# Mutating an antibody Fv against UPF0102 protein KDB15_02725

The target was the bacterial UPF0102 protein KDB15_02725.

Target sequence: MSVDPARSIRPVPRERPDSGGAHLALGRHGEDLAAAWYLERGYELIARNWRCPAGELDLVLRTGSTVVFCEVKTRTSERFGSPFEAVDRRRQGRLRSAALEFLRCETAGARSLRFDVAGVIGSAVEVRQDAF

Starting Fv, numbered sequentially along each chain: VH: QVQLVQSGAEVKKPGASVKVSCKASGYTFNDFSINWVRQAPGQGLEWMGWILPFTGSTDYAQKVQGRVTMTADTSTSTAYMDLRSLRSDDTAVYYCARLLDLYYPNKEAVWGQGTTVTVSS VL: DIVMTQTPLSLSVTPGQPASISCKSSQSVVNSAGKTRLYWYLQKPGQPPQLLIYEVSNRYSGVPDRFSGSGSGTDFTLKISRVEAEDVGIYYCMQDSQSPSTFGQGTKVEIK

The predicted pose of the binder on its target:
């Protein structure tokens, strides 16, 4: 099984000419920290910012035969709410639809799935595994 | 609580087919493979294959390849194992199982109660 | 296929005495993620198998500490420090490092 090599092998920060720089920089920083959290624990990063008509996937990881889809929520401080506020049901549905599309595009090999949320406040990372 | 409940015992003749069901509760059925394992009388355990309900993907043991179809109905959280062209050496207790997934925080492993299938002339 | 060979196939133990079961694999049971995928199950009479030990040496939830697993490479051991009446049954080692998953032949443990 493989993921599109252009999407999976290289962490590729995509340039966006008109983006609000501070928000993109904060989000990219949070994704980098979350990805590092998984890599330090032996996960393989197989896709990042993967998109399809059904939705978007922030990080896609693999460990053994388990594929993990991780939503990354970044805050500058706790004053802007918990990064772990519940993912609403419609968002969960879109993430699962995107996950199904991801697995269809990549050959089957997964024997289980897990959906995680990574909360990033400043440089601190907390991951809630099996969050939804 | 995670639970797998299987259909009742079956008596079949050689050449027939059997379809064993495995109803899951207490967890997100789609996200975990269901494995099928059988045990002939007085014998050890033999893995038959798995299905991941989310994708419908399967992998079958070579010994039963071509005679087995594993399916999952996500609307009823039920997995099925259909074994065709039965022979007397298919007589066994058939188990469904959610095997341990080390990458989940709960680390739950669950077996169904087993379904006895007897194939005799 | 990876062949799992258990010894002994039968064991009769005086209550309170130790028991030891060996499992040897025909090839490595380390998967592509570097995990040693070696498991021990107990099947009590009339029951489905129940997990005792995962990844060589980790006790599954609720398993008494008199059960311990060890080993490396292709040689693995399950030990019961003091056998009790509820430990009667058939013990299986199993690998799931590669398809097909395979079990040992089983070791029947009885009380003298």
């Amino acid at each position: 099984m493989s993921v599109d090599p252009a999407r999976s092998i290289r962490p590729v920060p995509r340039e966006r000419p008109d983006s609000g720089g501070a928000h993109l920089a904060l989000g990219r920083h949070g994704e980098d920290l979350a990805a590092a959290w998984y890599l330090e624990r032996g996960y393989e990063l197989i896709a990042r910012n993967w998109r399809c008509p059904a939705g978007e996937l922030d990080l896609v990881l693999r460990t053994g035969s388990t594929v993990v889809f991780c939503e990354v929520k970044t805050r500058t401080s706790e004053r802007f709410g918990s990064p772990f506020e519940a993912v609403d049901r419609r968002r969960q549905g879109r993430l699962r639809s995107a996950a199904l599309e991801f697995l269809r595009c990549e050959t089957a090999g997964a024997r289980s799935l897990r959906f995680d949320v990574a909360g990033v406040i400043g440089s601190a990372v907390e991951v809630r595994q099996d969050a939804f | 609580q995670v639970q797998l409940v299987q259909s009742g015992a079956e008596v079949k003749k050689p050449g027939a087919s059997v379809k064993v069901s495995c109803k899951a509760s207490g967890y997100t059925f789609n996200d975990f493979s269901i494995n099928w394992v059988r045990q002939a009388p007085g014998q050890g355990l033999e893995w038959m294959g798995w299905i991941l309900p989310f994708t419908g993907s399967t992998d079958y043991a070579q010994k039963v390849q071509g005679r087995v179809t594993m399916t999952a109905d996500t609307s009823t959280s039920t997995a099925y194992m259909d074994l065709r062209s039965l022979r007397s050496d298919d007589t066994a207790v058939y188990y469904c199982a959610r095997l341990l997934d080390l990458y989940y925080p709960n680390k739950e492993a669950v077996w169904g109660q087993g379904t006895t299938v007897t194939v005799s002339s | 296929d990876i062949v799992m060979t258990q010894t002994p196939l039968s064991l009769s133990v005086t209550p309170g005495q130790p028991a030891s079961i060996s499992c040897k694999s025909s090839q490595s049971v380390v998967n592509s993620a570097g995990k040693t995928r070696l498991y021990w199950y107990l099947q009590k009479p009339g029951q489905p198998p129940q997990l005792l030990i995962y990844e060589v040496s980790n006790r599954y939830s609720g398993v008494p500490d008199r059960f311990s697993g060890s080993g490396s490479g292709t040689d693995f051991t399950l030990k019961i420090s003091r056998v009790e009446a509820e430990d009667v049954g058939i013990y299986y080692c199993m690998q799931d490092s590669q398809s097909p998953s395979t079990f040992g032949q089983g070791t029947k443990v009885e009380i003298k």

All structures and outcomes below were computed rather than measured, by predicting each complex and scoring its interface.

## The VH loops along the target's strands

In round 1, VH Y104L scored below the starting design, which remained the template for further mutations. VH Tyr104, in CDR-H3, had rested against target Arg114 and Asp130 and hydrogen-bonded to the backbone of target Leu113. Leucine, shorter and without a hydroxyl, kept only the Arg114 contact. The lost interactions may have been the cost in this template, although the mutation did not separate the ring's contribution from the hydroxyl's.

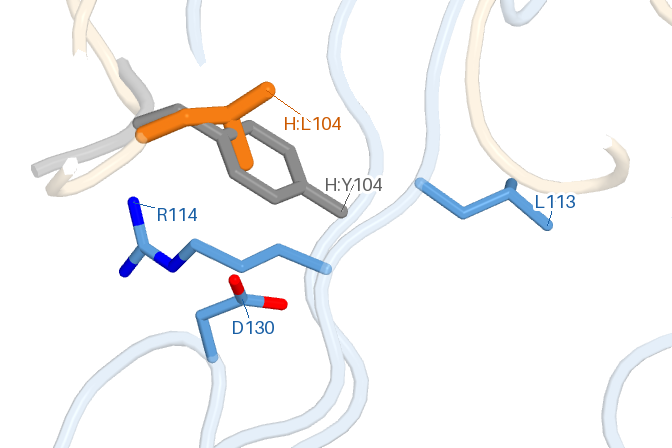
VH Y104L near target Leu113, Arg114 and Asp130, with the old side chain in gray, the new one in orange and target residues in blue. In every panel, a dashed line is a polar contact in that particular model; the discussion ignores those that don't recur across predictions.

Round 2 tested VH L52V, and predicted affinity decreased sharply. In CDR-H2, VH Leu52 had lain against target Arg111 and Leu113, where a loop runs into a strand. The valine variant could not be placed reliably on the target, so its contacts were unknown. Valine is also hydrophobic, but it is shorter and branches closer to the backbone, which suggested that this site depended on shape as well as hydrophobicity.

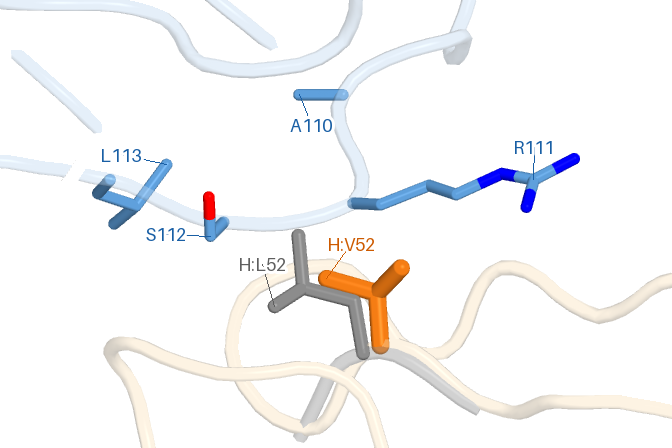
VH L52V laid onto the template's pose, beside target Ala110, Arg111, Ser112 and Leu113.

VH D101N, in round 3, was computed to be strongly unfavorable. VH Asp101 of CDR-H3 had formed hydrogen bonds with target Thr66 and Ser112, both on strands, whereas the variant yielded no trustworthy binding geometry. Asparagine is nearly the same size as aspartate, but it is neutral and replaces an acceptor oxygen with a donor group. The target's hydroxyls were probably better served by a carboxylate.

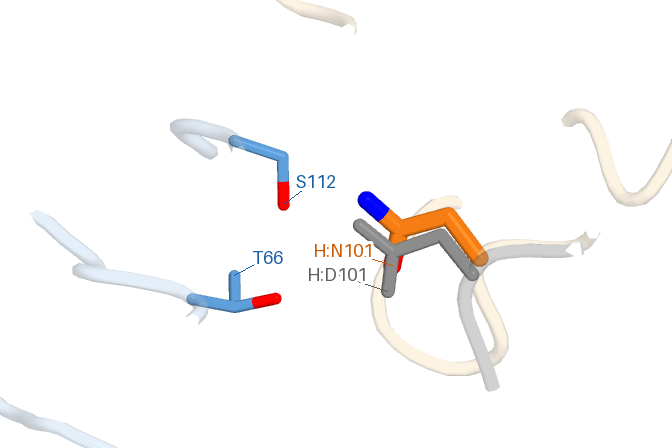
VH D101N superimposed on the template's pose, with target Thr66 and Ser112.

Round 4 made VH D101G, which scored far below the template. Again the prediction settled on no dependable arrangement. Glycine has no side chain to offer target Thr66 and Ser112, and it can also loosen a loop. What the asparagine and glycine variants shared was the loss of the carboxylate, making that the simplest explanation for both results.

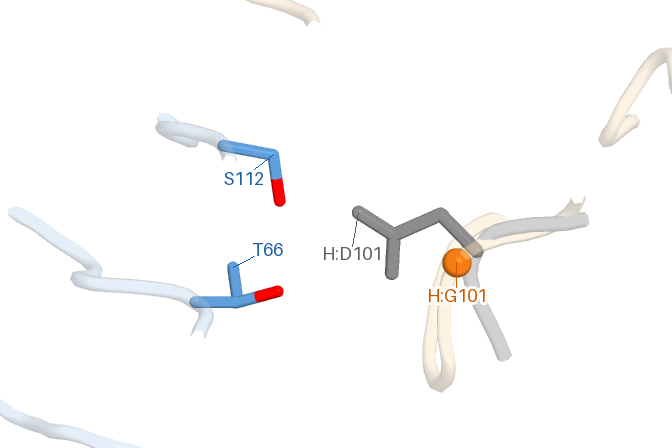
VH D101G alongside target Thr66 and Ser112.

With VH P105E in round 5, predicted affinity decreased. VH Pro105, in CDR-H3, had touched the target loop residues Gln129 and Asp130, but glutamate met only Gln129. A negative charge near Asp130 may have been unwelcome, and removing proline's ring may also have relaxed a useful backbone constraint.

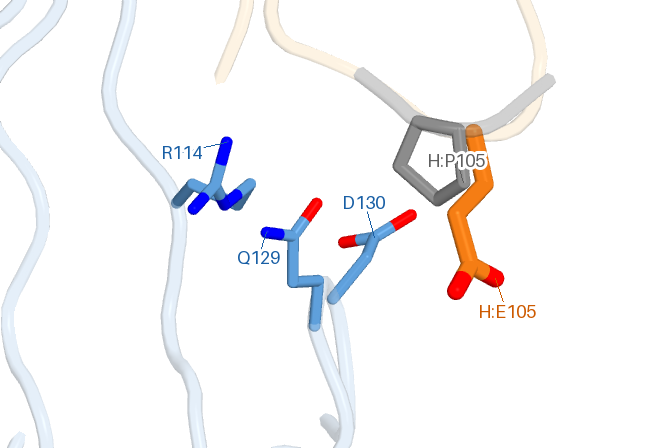
VH P105E with target Arg114, Gln129 and Asp130.

## Around target Leu113

Round 6 introduced VH D31N, which scored above the starting design and became the template. VH Asp31, in CDR-H1, had formed a salt bridge with Arg96 on a target helix, while contacting target Leu113 and sharing a backbone-to-backbone hydrogen bond with it. Asparagine preserved the Leu113 interactions and gave up the salt bridge, so the contacts did not explain the gain. One possibility was that the ion pair had not repaid the cost of stripping water from a charged group.

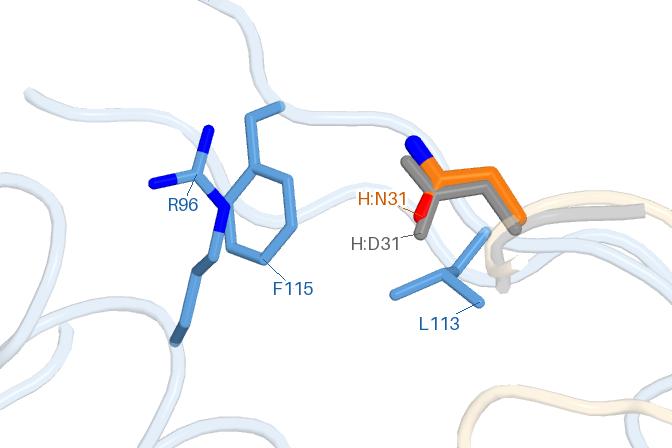
VH D31N among target Arg96, Leu113 and Phe115.

In round 7, VH Y104L was made on the new template, and predicted affinity was essentially unchanged, so tyrosine stayed. Here VH Tyr104 had hydrogen-bonded to the backbones of target Leu113 and Arg114, and had touched those residues and Asp130. Leucine retained only contact with Arg114, while elsewhere VL Ala33 came against target Thr63. That new contact may have offset the losses. Comparison with round 1 showed that a mutation's computed effect could depend on its background.

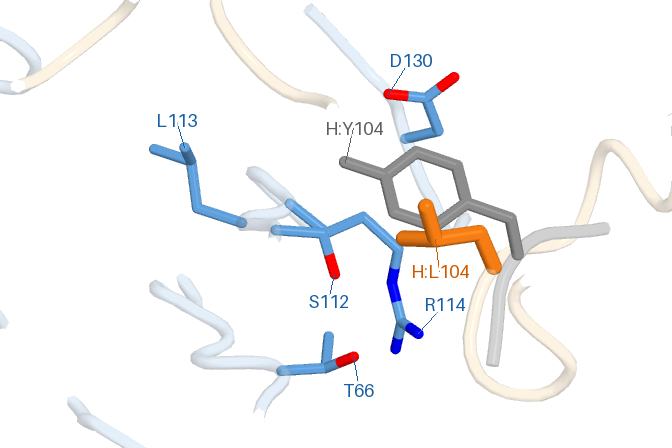
VH Y104L with target Thr66, Ser112, Leu113, Arg114 and Asp130.

The mutation in round 8, VH L52W, was computed to be highly unfavorable. VH Leu52 had nestled against target Ala110, Arg111 and Leu113, but with tryptophan the position of the Fv became uncertain. The bulky indole may simply not have fitted. Taken with valine, this pointed to a site that suited leucine's dimensions, since a smaller and a larger hydrophobic residue both fared poorly.

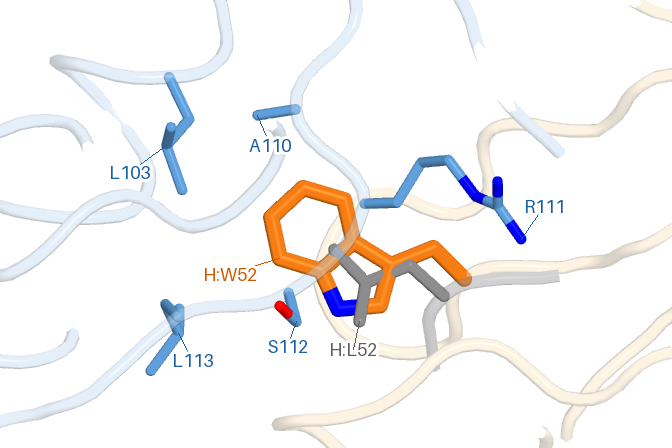
VH L52W near target Leu103, Ala110, Arg111, Ser112 and Leu113.

## The VL loops and CDR-H3

In round 9, VL P100K increased predicted affinity, and it joined VH D31N in the template. Neither proline nor lysine at this CDR-L3 position made persistent contact with the target. The new contacts appeared elsewhere: the backbone of VH Thr55 hydrogen-bonded to target Arg104, the backbone of VL Asp96 did so to target Arg111, and VL Ala33 met target Thr63. The benefit was therefore probably indirect. Replacing a rigid proline could have let CDR-L3, or the pairing of VH with VL, adjust to the target.

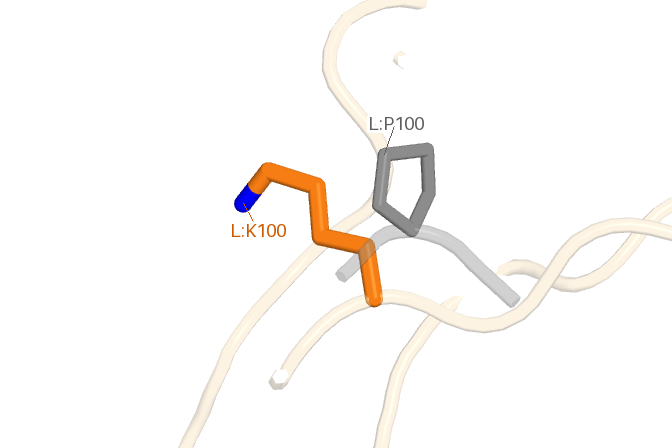
VL P100K, with no target residue close enough to be drawn.

Round 10 tried VH Y104S, which scored about level with the template and was not kept. In this template, VH Tyr104 lay against target Leu113, Arg114 and Asp130 without its earlier hydrogen bonds. Serine only grazed Arg114, and the bond between VH Thr55 and target Arg104 disappeared. That so small a residue could stand in suggested that the ring now contributed little net benefit.

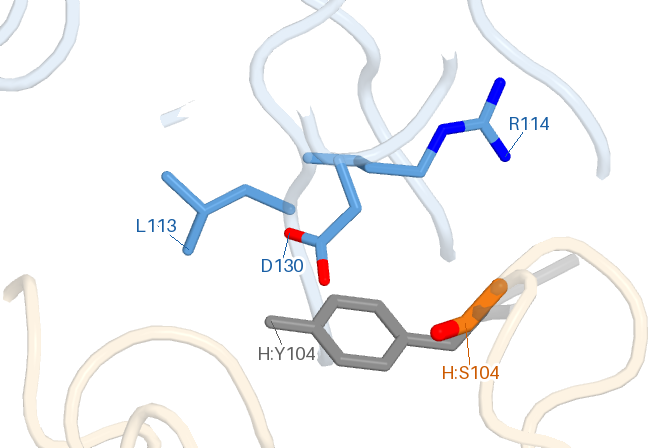
VH Y104S beside target Leu113, Arg114 and Asp130.

VL A33H, in round 11, was computed to be unfavorable. VL Ala33 of CDR-L1 had touched only target Thr63. Histidine spread across target Arg62, Thr63 and Gly64 and hydrogen-bonded to the Arg62 backbone, while VH Thr55 lost its bond to target Arg104. That bond had also vanished in round 10 without penalty, so the contacts gave no clear explanation. Burying a larger, polar ring may have cost more than its new interactions returned.

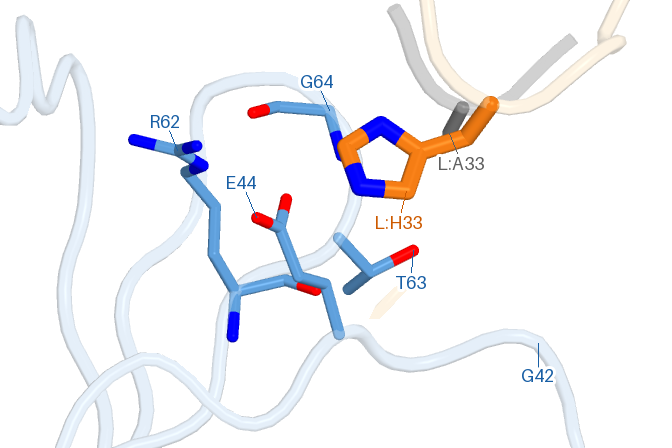
VL A33H with target Gly42, Glu44, Arg62, Thr63 and Gly64.

## CDR-H3 beside target Arg114

In round 12, VH Y104F was computed to be neutral, and the template stood. Phenylalanine reproduced tyrosine's contacts with target Leu113, Arg114 and Asp130. Because these side chains differ only by a hydroxyl, the comparison indicated that this group was dispensable here, consistent with its making no hydrogen bond to the target in this template.

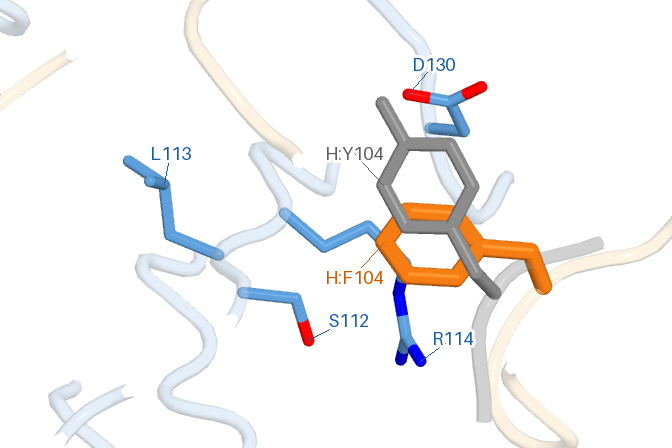
VH Y104F near target Ser112, Leu113, Arg114 and Asp130.

Round 13 applied VH Y104L to the same template; predicted affinity held roughly steady, and the mutation was not adopted. Leucine kept the contact with target Arg114 but not those with Leu113 and Asp130, and the bond from VH Thr55 to target Arg104 was lost. With serine, phenylalanine and leucine all scoring like tyrosine, the position appeared permissive in this background.

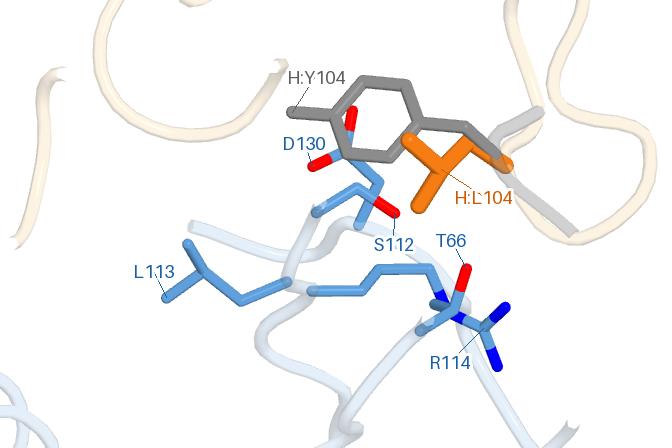
VH Y104L alongside target Thr66, Ser112, Leu113, Arg114 and Asp130.

VH Y103H, in round 14, scored on a par with the template and did not replace it. Like VH Tyr103, histidine leaned on target Thr63 and Thr66 and hydrogen-bonded through its backbone to target Arg114, so a smaller ring seemed sufficient. Nearby, VH Asp101 lost its bond to target Thr66. This suggested that the severe results of rounds 3 and 4 had reflected more than the loss of that particular bond.

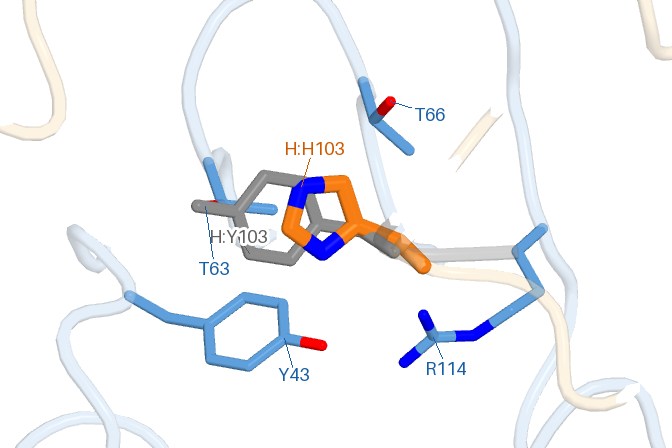
VH Y103H with target Tyr43, Thr63, Thr66 and Arg114.

## The whole interface

The best design carried VH D31N and VL P100K. It scored far above the starting Fv, and its interface was predicted with confidence.

Final sequence: VH: QVQLVQSGAEVKKPGASVKVSCKASGYTFNNFSINWVRQAPGQGLEWMGWILPFTGSTDYAQKVQGRVTMTADTSTSTAYMDLRSLRSDDTAVYYCARLLDLYYPNKEAVWGQGTTVTVSS VL: DIVMTQTPLSLSVTPGQPASISCKSSQSVVNSAGKTRLYWYLQKPGQPPQLLIYEVSNRYSGVPDRFSGSGSGTDFTLKISRVEAEDVGIYYCMQDSQSKSTFGQGTKVEIK

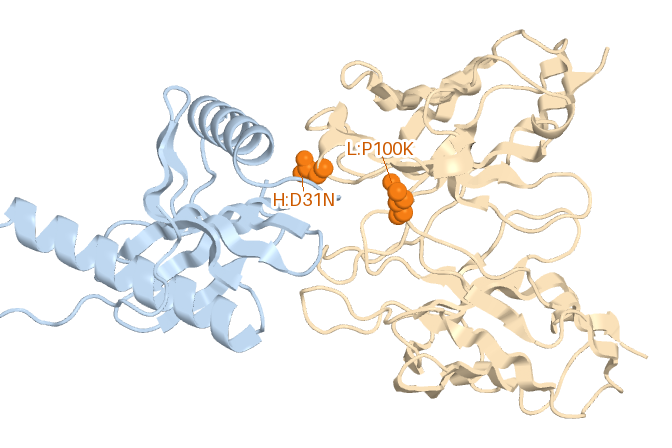
The final complex, with the target in pale blue, the binder in pale orange and the side chains changed by VH D31N and VL P100K as orange spheres.

The predictions favored a binder that gripped the target from Arg111 to Arg114, largely through hydrogen bonds involving backbone atoms. VH Asn31 and Ser33 paired with the backbones of target Leu113 and Arg111, respectively. Target Arg111 also lay against VH Trp50 and Leu52 and bonded to the backbones of VL Asp96, Gln98 and Ser99. Alongside, VH Phe54 covered a mostly hydrophobic patch including target Ala99, Leu100, Leu103, Leu113 and Phe115, helped by VH Thr55. An aromatic ring seemed well suited to that patch, although no alternative was tested.

Among the mutated positions, the predictions most strongly favored a medium-sized hydrophobic leucine at VH 52 and the aspartate carboxylate at VH 101. They also preferred neutral asparagine at VH 31, proline at VH 105, a small alanine at VL 33 and, apparently indirectly, lysine over proline at VL 100. In the final background, VH 103 accepted another ring, and VH 104 tolerated varied side chains. The changes to avoid, by these predictions, were shrinking or enlarging VH Leu52, removing the charge of VH Asp101, placing glutamate at VH 105 near target Asp130, and putting histidine at VL 33, where broader contact came with lower predicted affinity.